Nanobody substitutions against a DUF6916 domain-containing protein

The starting design was a 115-residue nanobody whose three binding loops (CDRs) and adjoining framework lay against a DUF6916 domain-containing protein from an Acidobacteriota bacterium. All structures here were modeled, and every binding effect is a prediction rather than a measurement. Residues are numbered sequentially along each chain, not by an antibody scheme.

Target sequence: MLDQLTIETFEPLVGTTFWLHTQDETGRRKIQLRLERAAKVMESEAAHLPRNPFSLYFLGPGSIYLEQKIYHLTQEDAFPEGLDIFLVPISKEANGYQYEAVFV

Starting nanobody: EVQLVESGGGLVQTGDSLRLSCAASGSTISNKTLAWFRQAPGKQRELVARVTKSGSTEYADFAKVRFTISRDTAKQTVYLQMSSLRPEDTAVYYCAVYAPFEVYWGQGTQVTVSS

Structure prediction before any mutation:
Amino acid sequence: MLDQLTIETFEPLVGTTFWLHTQDETGRRKIQLRLERAAKVMESEAAHLPRNPFSLYFLGPGSIYLEQKIYHLTQEDAFPEGLDIFLVPISKEANGYQYEAVFV
Amino acid sequence: EVQLVESGGGLVQTGDSLRLSCAASGSTISNKTLAWFRQAPGKQRELVARVTKSGSTEYADFAKVRFTISRDTAKQTVYLQMSSLRPEDTAVYYCAVYAPFEVYWGQGTQVTVSS
Repeated sequence: MLDQLTIETFEPLVGTTFWLHTQDETGRRKIQLRLERAAKVMESEAAHLPRNPFSLYFLGPGSIYLEQKIYHLTQEDAFPEGLDIFLVPISKEANGYQYEAVFV
Repeated sequence: EVQLVESGGGLVQTGDSLRLSCAASGSTISNKTLAWFRQAPGKQRELVARVTKSGSTEYADFAKVRFTISRDTAKQTVYLQMSSLRPEDTAVYYCAVYAPFEVYWGQGTQVTVSS
């Protein structure tokens, strides 16, 4: 399923909300992420990959730091049952933490 | 599977209004997010307006004042009302329906705004 997705799946979803589903000591949590950008990854090492690699960039709240991990994300239109996505924190910005998900 | 056909485009003058229509068939659009995108020659396709399945609307900055997205679920149609058109609005306009794992697109309708 994840190996069938392309950047064209996500480009029309830029600007929409993804919900990250996690659990802490008080129970289940939903954390709002905004899909900020989808971008192609052009690398010499991509020649043997089954699809063209791309990255998604998410903005999350500055009050919650998400460590590098696989998370379950839903999006109401395209992924109501969700996807398990490896997120990597890449920067802290004025309006929150930015994360990257690489699809190879 | 959803099939989309846009209409209502054409050649107009700066300051004119147009209403674009997008007829949907194959399944209902009443519970789906709908959008209009546009693509000018040599440019990437960009969002114009989106109406979510809950009825909330989202607009690109250039569209916020001048354009209105709406739906008529009885007619299975989504609309884009455009006013105060400018030459920079010249583009092919596409309607889109969001679905699990895929966005369905129409073939587009050309809007050309002359000075």

The nanobody covered two neighboring patches. At the first, its Phe37, Tyr98, Val103 and Trp105 surrounded the target's helical Pro12, while Arg50 and Tyr98 hydrogen-bonded to the backbone there. At the second, a target loop running from Glu76 to Pro80, the nanobody's Thr33 hydrogen-bonded to Asp77, Lys53 to the Glu76 backbone and Phe101 to the Ala78 backbone.

The first candidate was Phe101Arg in CDR3, where the ring had rested against target Met1 and Phe79. Predicted binding was about the same, and the starting design was retained. Arginine lost Met1 but kept Phe79 and the backbone bond to Ala78, suggesting that its long aliphatic stem could partly stand in for a ring.

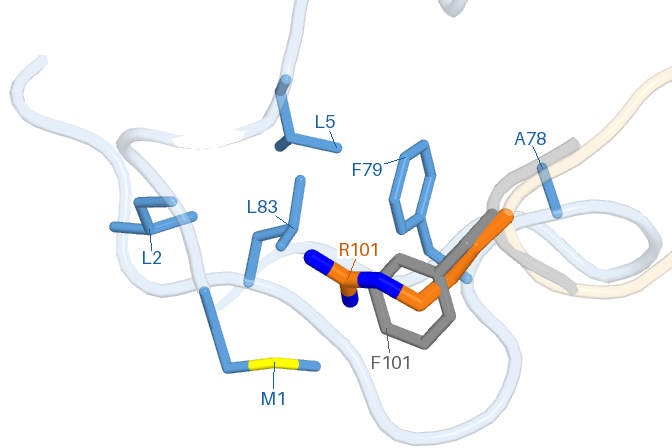
Phe101Arg near target Met1, Ala78 and Phe79, with the old side chain gray, the new one orange and target residues blue. Each close-up shows one of several predicted models, with close polar atoms joined by dashes; the text counts only contacts that most of the models share.

Glu58Asp/Phe101Tyr changed the same ring along with a CDR2 residue that grazed target Gly15. This candidate was predicted to bind more tightly and became the best design so far. Tyr101 held on to target Phe79 and Ala78, though not Met1 in this model, and Asp58 remained marginal. The contacts did not explain the gain or show which substitution supplied it.

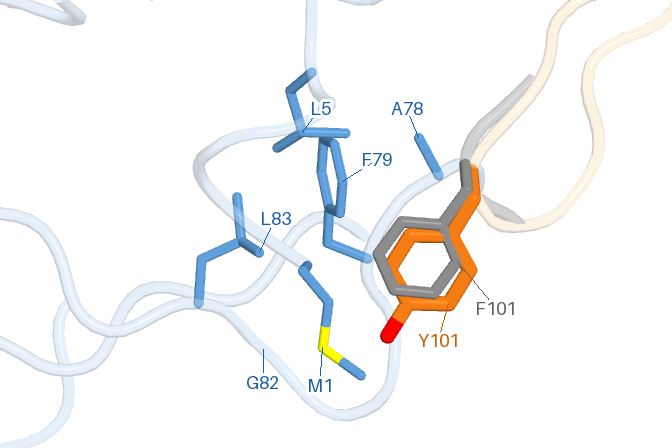
Phe101Tyr near target Met1, Ala78 and Phe79.

Lys53Pro/Pro100Phe replaced the CDR2 lysine bonded to target Glu76 and a CDR3 proline that skimmed target Asp77, Ala78 and Pro80. Predicted binding was far weaker, and the complex could not be modeled reliably. Proline cannot make lysine's side-chain hydrogen bond, but the bulky phenylalanine may also have contributed.

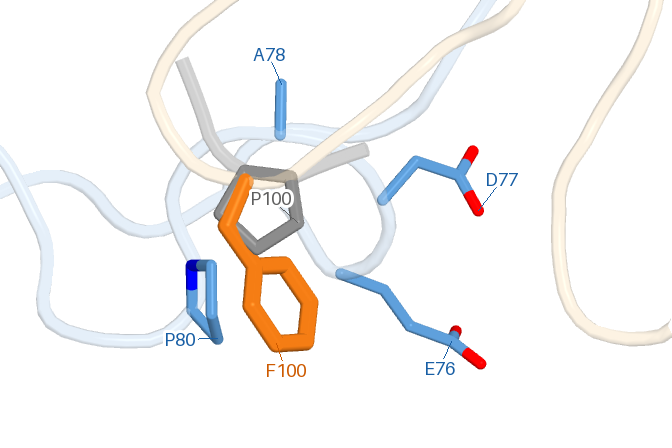
Pro100Phe beside target Asp77, Ala78 and Pro80.

In Tyr98Phe/Val103Thr, both original CDR3 residues had touched target Pro12, with the tyrosine also bonding to its backbone and contacting Leu13 and Asp77. The pair was predicted to bind far more weakly. Both new side chains kept their packing, but the hydrogen bond disappeared with the tyrosine hydroxyl, a plausible cause that this pair alone could not establish.

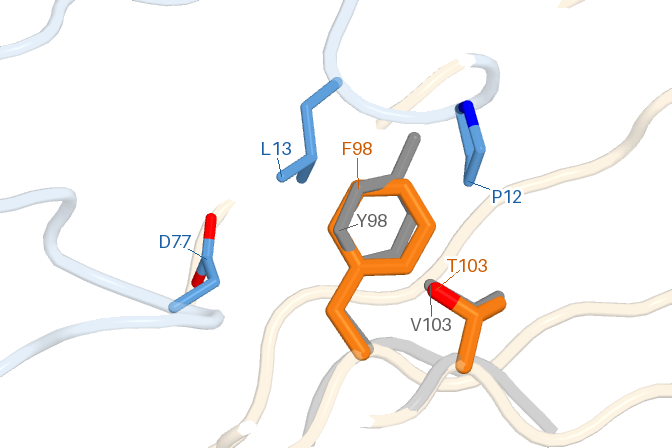
Tyr98Phe/Val103Thr around target Pro12, Leu13 and Asp77.

Tyr101Gly removed the side chain lying against target Phe79. The candidate was predicted to bind more weakly. Its backbone bond to target Ala78 survived, and the nanobody's Pro100 now met target Pro80, but Phe79 lost its partner. That lost packing, perhaps with added loop flexibility, probably accounted for the decline.

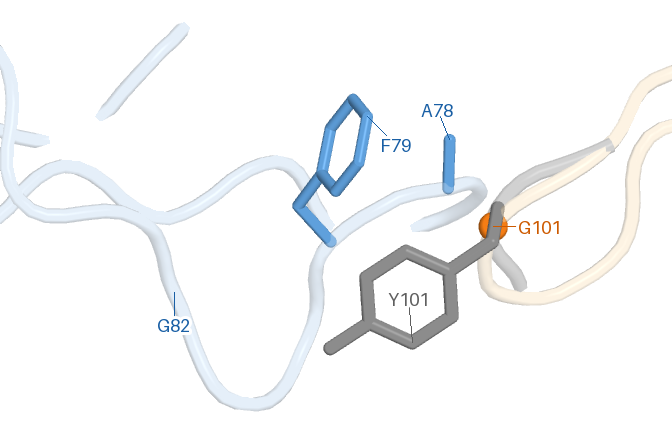
Tyr101Gly near target Ala78 and Phe79.

Arg50Trp exchanged the CDR2 arginine that hydrogen-bonded to the backbone of target Pro12 and Val14. Far weaker binding was predicted, with no dependable placement of the nanobody. Arginine can donate hydrogen bonds to several carbonyls at once, which a rigid indole with a single donor presumably could not reproduce.

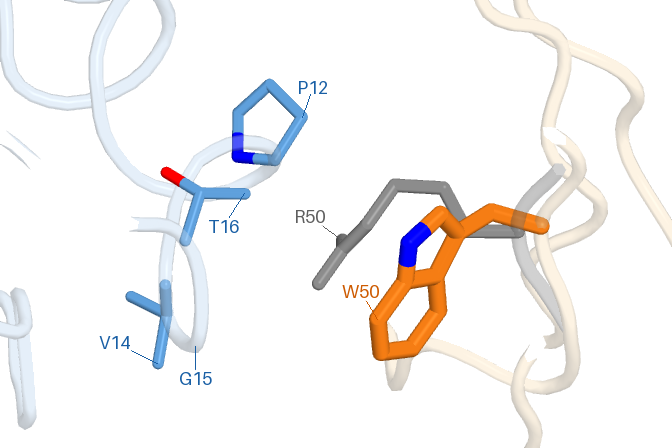
Arg50Trp, overlaid on the earlier design's pose, near target Pro12 and Val14.

Thr52Gly/Tyr98Ile altered a CDR2 threonine at the fringe of target Glu76 and the tyrosine bonded to target Pro12. This candidate was predicted to bind far more weakly. Gly52 made no lasting contact, while Ile98 touched target Pro12, Leu13, Asp77 and Ala78 without a hydrogen bond. The nanobody's Lys53 traded its Glu76 bond for a salt bridge to target Asp77, and Phe37 and Pro100 reached target Glu11 and Pro80, respectively. The added contacts apparently did not make up for the lost backbone bonds.

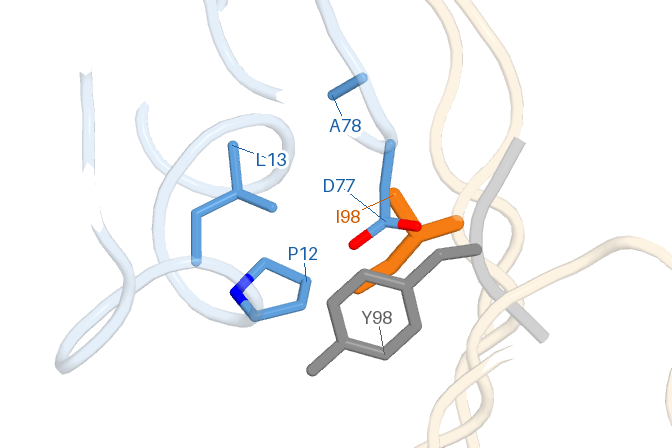
Tyr98Ile among target Pro12, Leu13, Asp77 and Ala78.

Pro100Leu/Glu102Arg changed the proline that lightly brushed the target loop and a CDR3 glutamate with no persistent contact. The prediction was tighter binding, making this the best design so far. Leu100 settled against target Pro80, a suitable nonpolar partner, while Arg102 stayed clear of the target. The new packing was the visible explanation, although reversing a charge near an acidic target could also have helped.

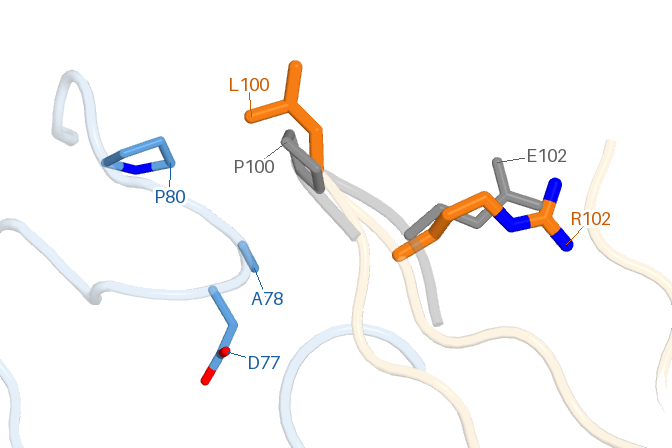
Pro100Leu/Glu102Arg with target Asp77, Ala78 and Pro80.

Ala99Phe/Tyr101Val enlarged a CDR3 alanine just within reach of target Asp77 and Ala78 and shrank the tyrosine, which by then touched target Met1 as well as Phe79. The candidate was predicted to bind far more weakly and had no trustworthy bound arrangement. Crowding at position 99 or reduced coverage at 101 could have been responsible.

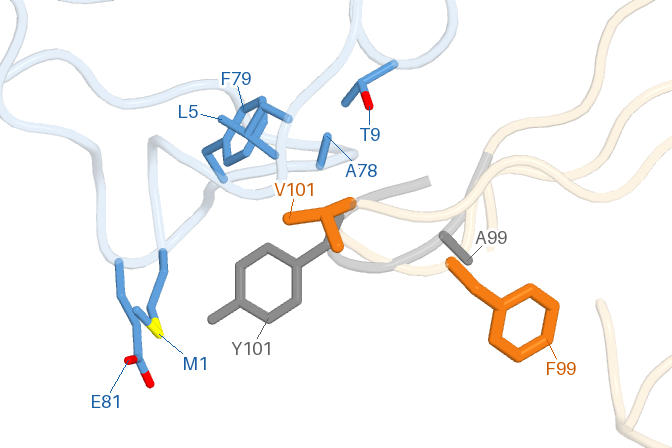
Ala99Phe/Tyr101Val near target Met1, Ala78 and Phe79.

Leu100Ala shortened the side chain resting on target Pro80. Predicted binding weakened. Alanine only grazed target Asp77 and Ala78 and fell short of Pro80, so this single substitution supported the idea that leucine's nonpolar reach mattered.

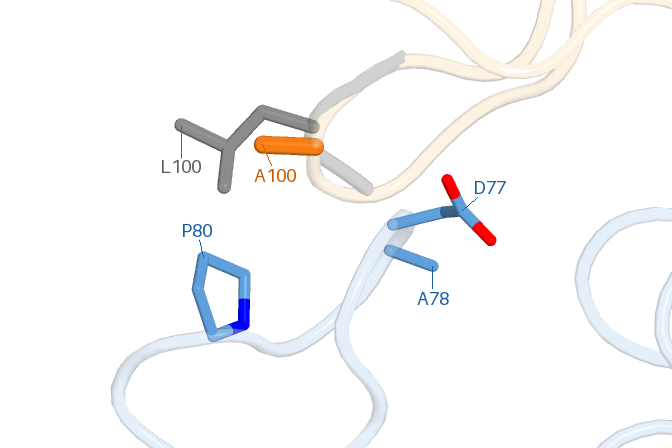
Leu100Ala beside target Asp77, Ala78 and Pro80.

Tyr98Phe/Tyr101His replaced two tyrosines, one bonded to target Pro12 and the other lying against target Met1 and Phe79. Together the substitutions were predicted to bind far more weakly. His101 preserved its predecessor's contacts, and Phe98 again lost only the hydrogen bond. A second large drop with phenylalanine pointed toward the missing hydroxyl, though histidine could have shared the cost.

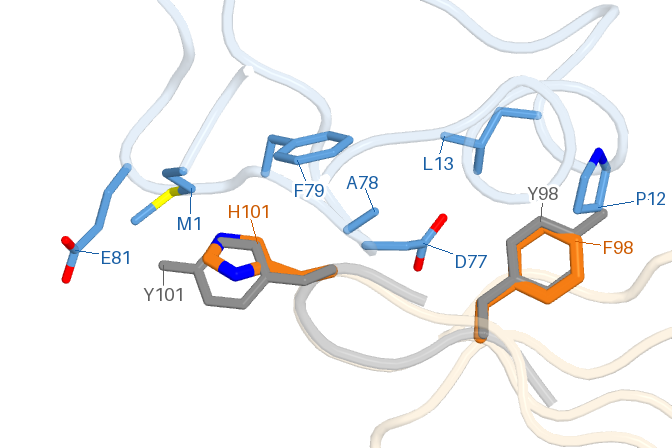
Tyr98Phe/Tyr101His near target Met1, Pro12, Leu13 and Phe79.

With Tyr98Lys/Leu100Ile, the residues contacting target Pro12 and Pro80 were both exchanged. Binding was predicted to be far weaker, and the nanobody's position was uncertain. Lysine probably suited the nonpolar surface of target Pro12 and Leu13 poorly, while isoleucine's effect could not be separated.

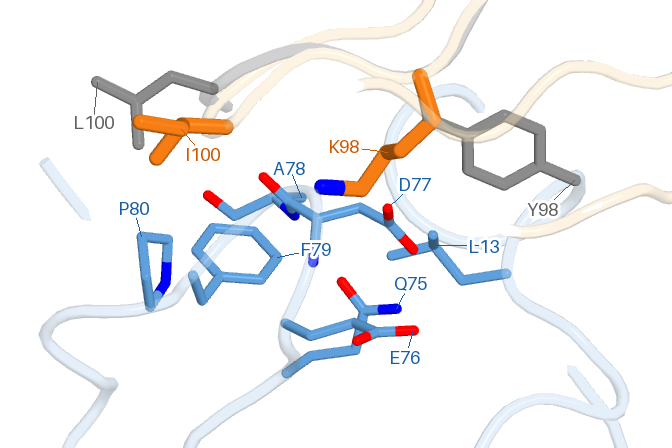
Tyr98Lys/Leu100Ile, overlaid on the earlier design's pose, near target Leu13, Asp77 and Pro80.

Tyr98Asp/Leu100Tyr changed those same partners of target Pro12 and Pro80. This candidate was also predicted to bind far more weakly, without a credible docked structure. Aspartate lacks tyrosine's ring and reach and would bring negative charge near target Asp77, although the larger residue at 100 may have interfered too.

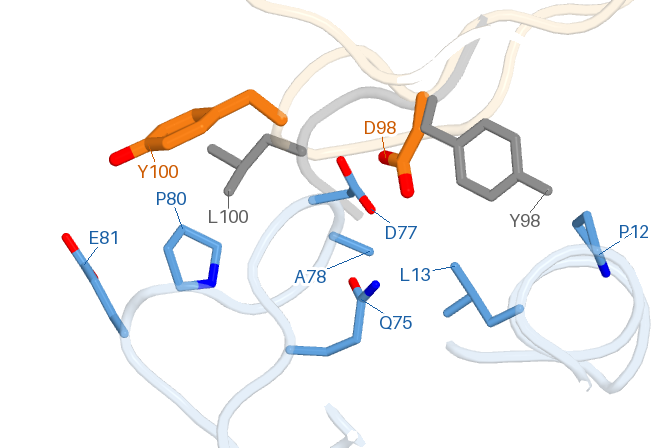
Tyr98Asp/Leu100Tyr, overlaid on the earlier design's pose, near target Pro12, Asp77 and Pro80.

Thr52Lys/Asp58Glu lengthened two CDR2 residues that had made glancing contact with target Glu76 and Gly15, respectively. Weaker binding was predicted. Lys52 nevertheless lay against Glu76 and formed a salt bridge with it, while Glu58 skimmed target Gly15 and Arg34. These contacts did not explain the loss, though surface salt bridges often yield little because water competes for both charges.

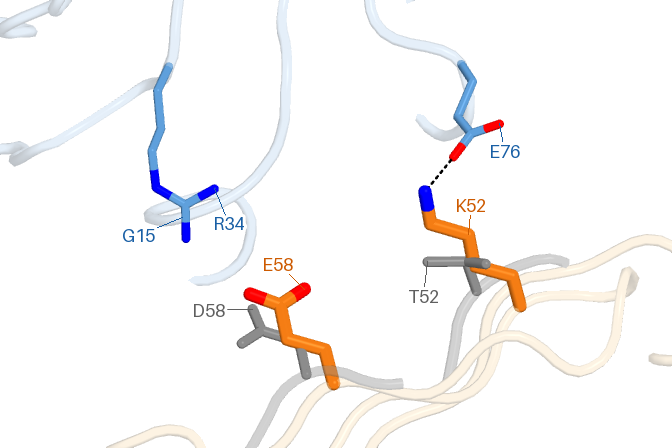
Thr52Lys/Asp58Glu with target Gly15, Arg34 and Glu76.

Arg50Gln/Leu100Tyr replaced the leucine on target Pro80 and the arginine that bonded to target Pro12 and Val14 and now also touched Thr16. The candidate was predicted to bind more weakly. The nanobody adopted a different pose, with Gln50 against target Lys69 and Ile70, bonding to the latter's backbone, and Tyr100 hydrogen-bonded to target Glu100. Losing two original contact points together may have allowed the shift.

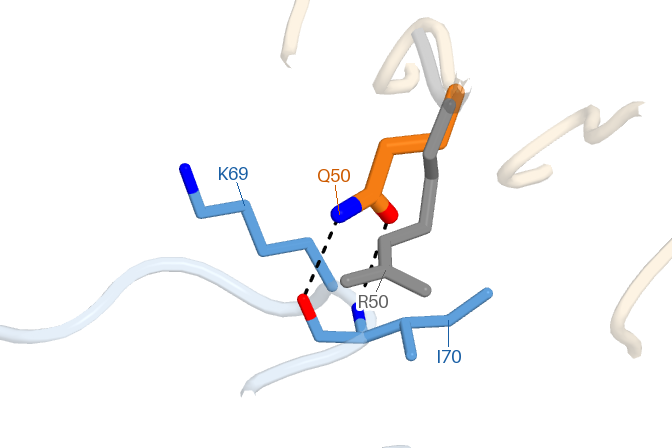
Arg50Gln near target Lys69 and Ile70, with the old binder overlaid on the new pose.

Lys53Glu reversed the charge of the residue that lay along target Glu76 and bonded to its backbone. This single substitution was predicted to bind far more weakly. Glu53 kept no stable contact, probably because a carboxylate cannot donate that hydrogen bond and would be repelled by target Glu76 and Asp77.

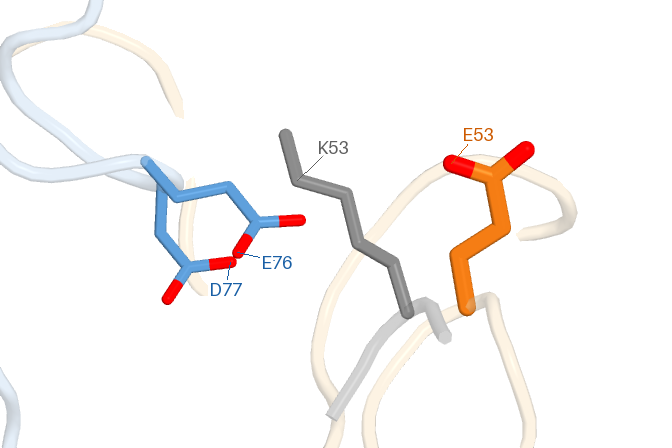
Lys53Glu opposite target Glu76 and Asp77.

Ser54Tyr/Leu100Pro changed a CDR2 serine that had no regular target partner and the leucine against target Pro80. The result was weaker predicted binding. Tyr54 only brushed target Glu76, and Pro100 skimmed Asp77 and Ala78. As with alanine at 100, the missing Pro80 contact was a likely cause, though the tyrosine was not tested alone.

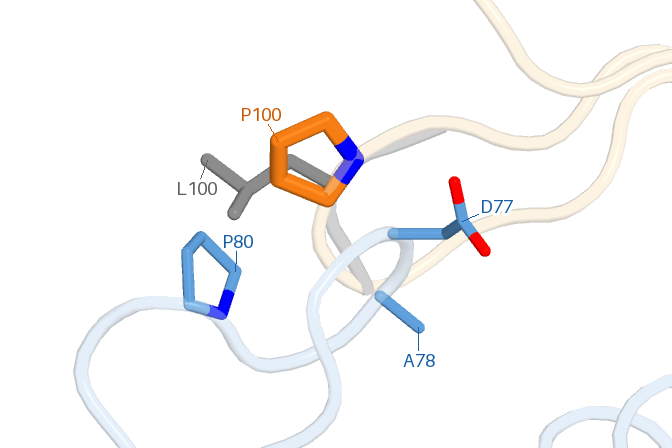
Leu100Pro beside target Asp77, Ala78 and Pro80.

Val103Thr was then tried by itself, at the valine adjoining target Pro12. It was predicted to bind more tightly and was carried forward. Threonine has nearly valine's shape and kept the same contact, so the contacts offered no reason for the gain. The result did strengthen the case against Tyr98Phe in their earlier pairing, although the background had since changed.

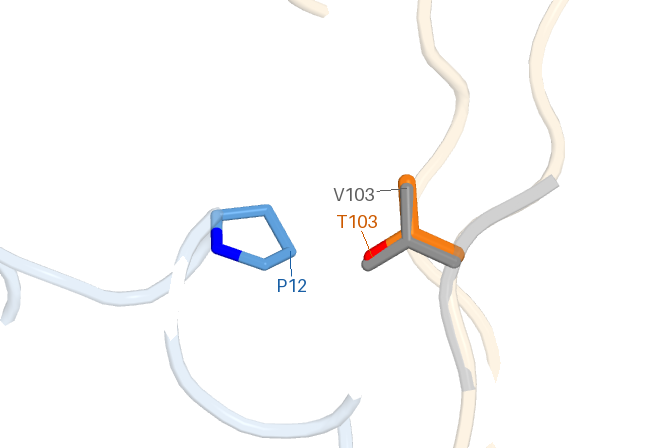
Val103Thr against target Pro12.

The best design overall carried Glu58Asp/Pro100Leu/Phe101Tyr/Glu102Arg/Val103Thr. It was predicted to bind far more tightly than the starting design, and its interface was modeled with confidence.

Final nanobody: EVQLVESGGGLVQTGDSLRLSCAASGSTISNKTLAWFRQAPGKQRELVARVTKSGSTDYADFAKVRFTISRDTAKQTVYLQMSSLRPEDTAVYYCAVYALYRTYWGQGTQVTVSS

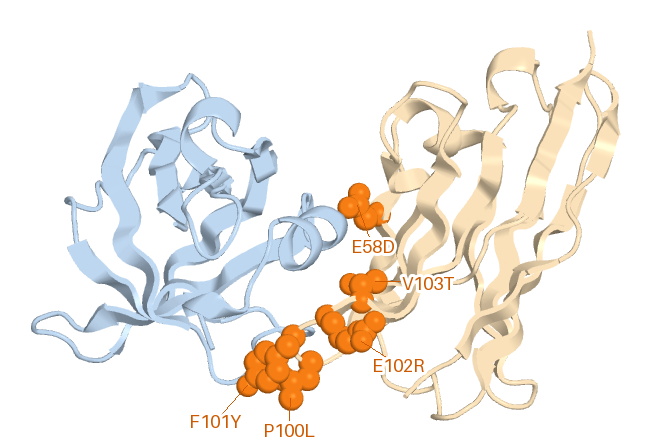
The final complex, with the target pale blue, the nanobody pale orange and side chains that differ from the start as orange spheres.

Against this target, the predictions favored hydrogen bonds to exposed backbone, surrounded by close packing. On the nanobody, that meant arginine at 50 for target Pro12 and Val14, a positively charged donor such as lysine at 53 for the acidic loop, and tyrosine at 98, offering both a ring and a hydroxyl. Every candidate that replaced one of these was predicted to bind more weakly, although position 98 was never changed alone. Thr33, Phe37 and Trp105 also contacted the target but were not varied.

In CDR3, the predictions favored leucine at 100 to reach target Pro80, a side chain at 101 large enough to cover target Phe79, and threonine over valine at 103. Asp58 and Arg102 were retained without evidence of their individual value. The predictions argued against tryptophan at 50, negative charge at 53, very small residues at 100 or 101, and giving up the backbone hydrogen bonds for extra contacts elsewhere.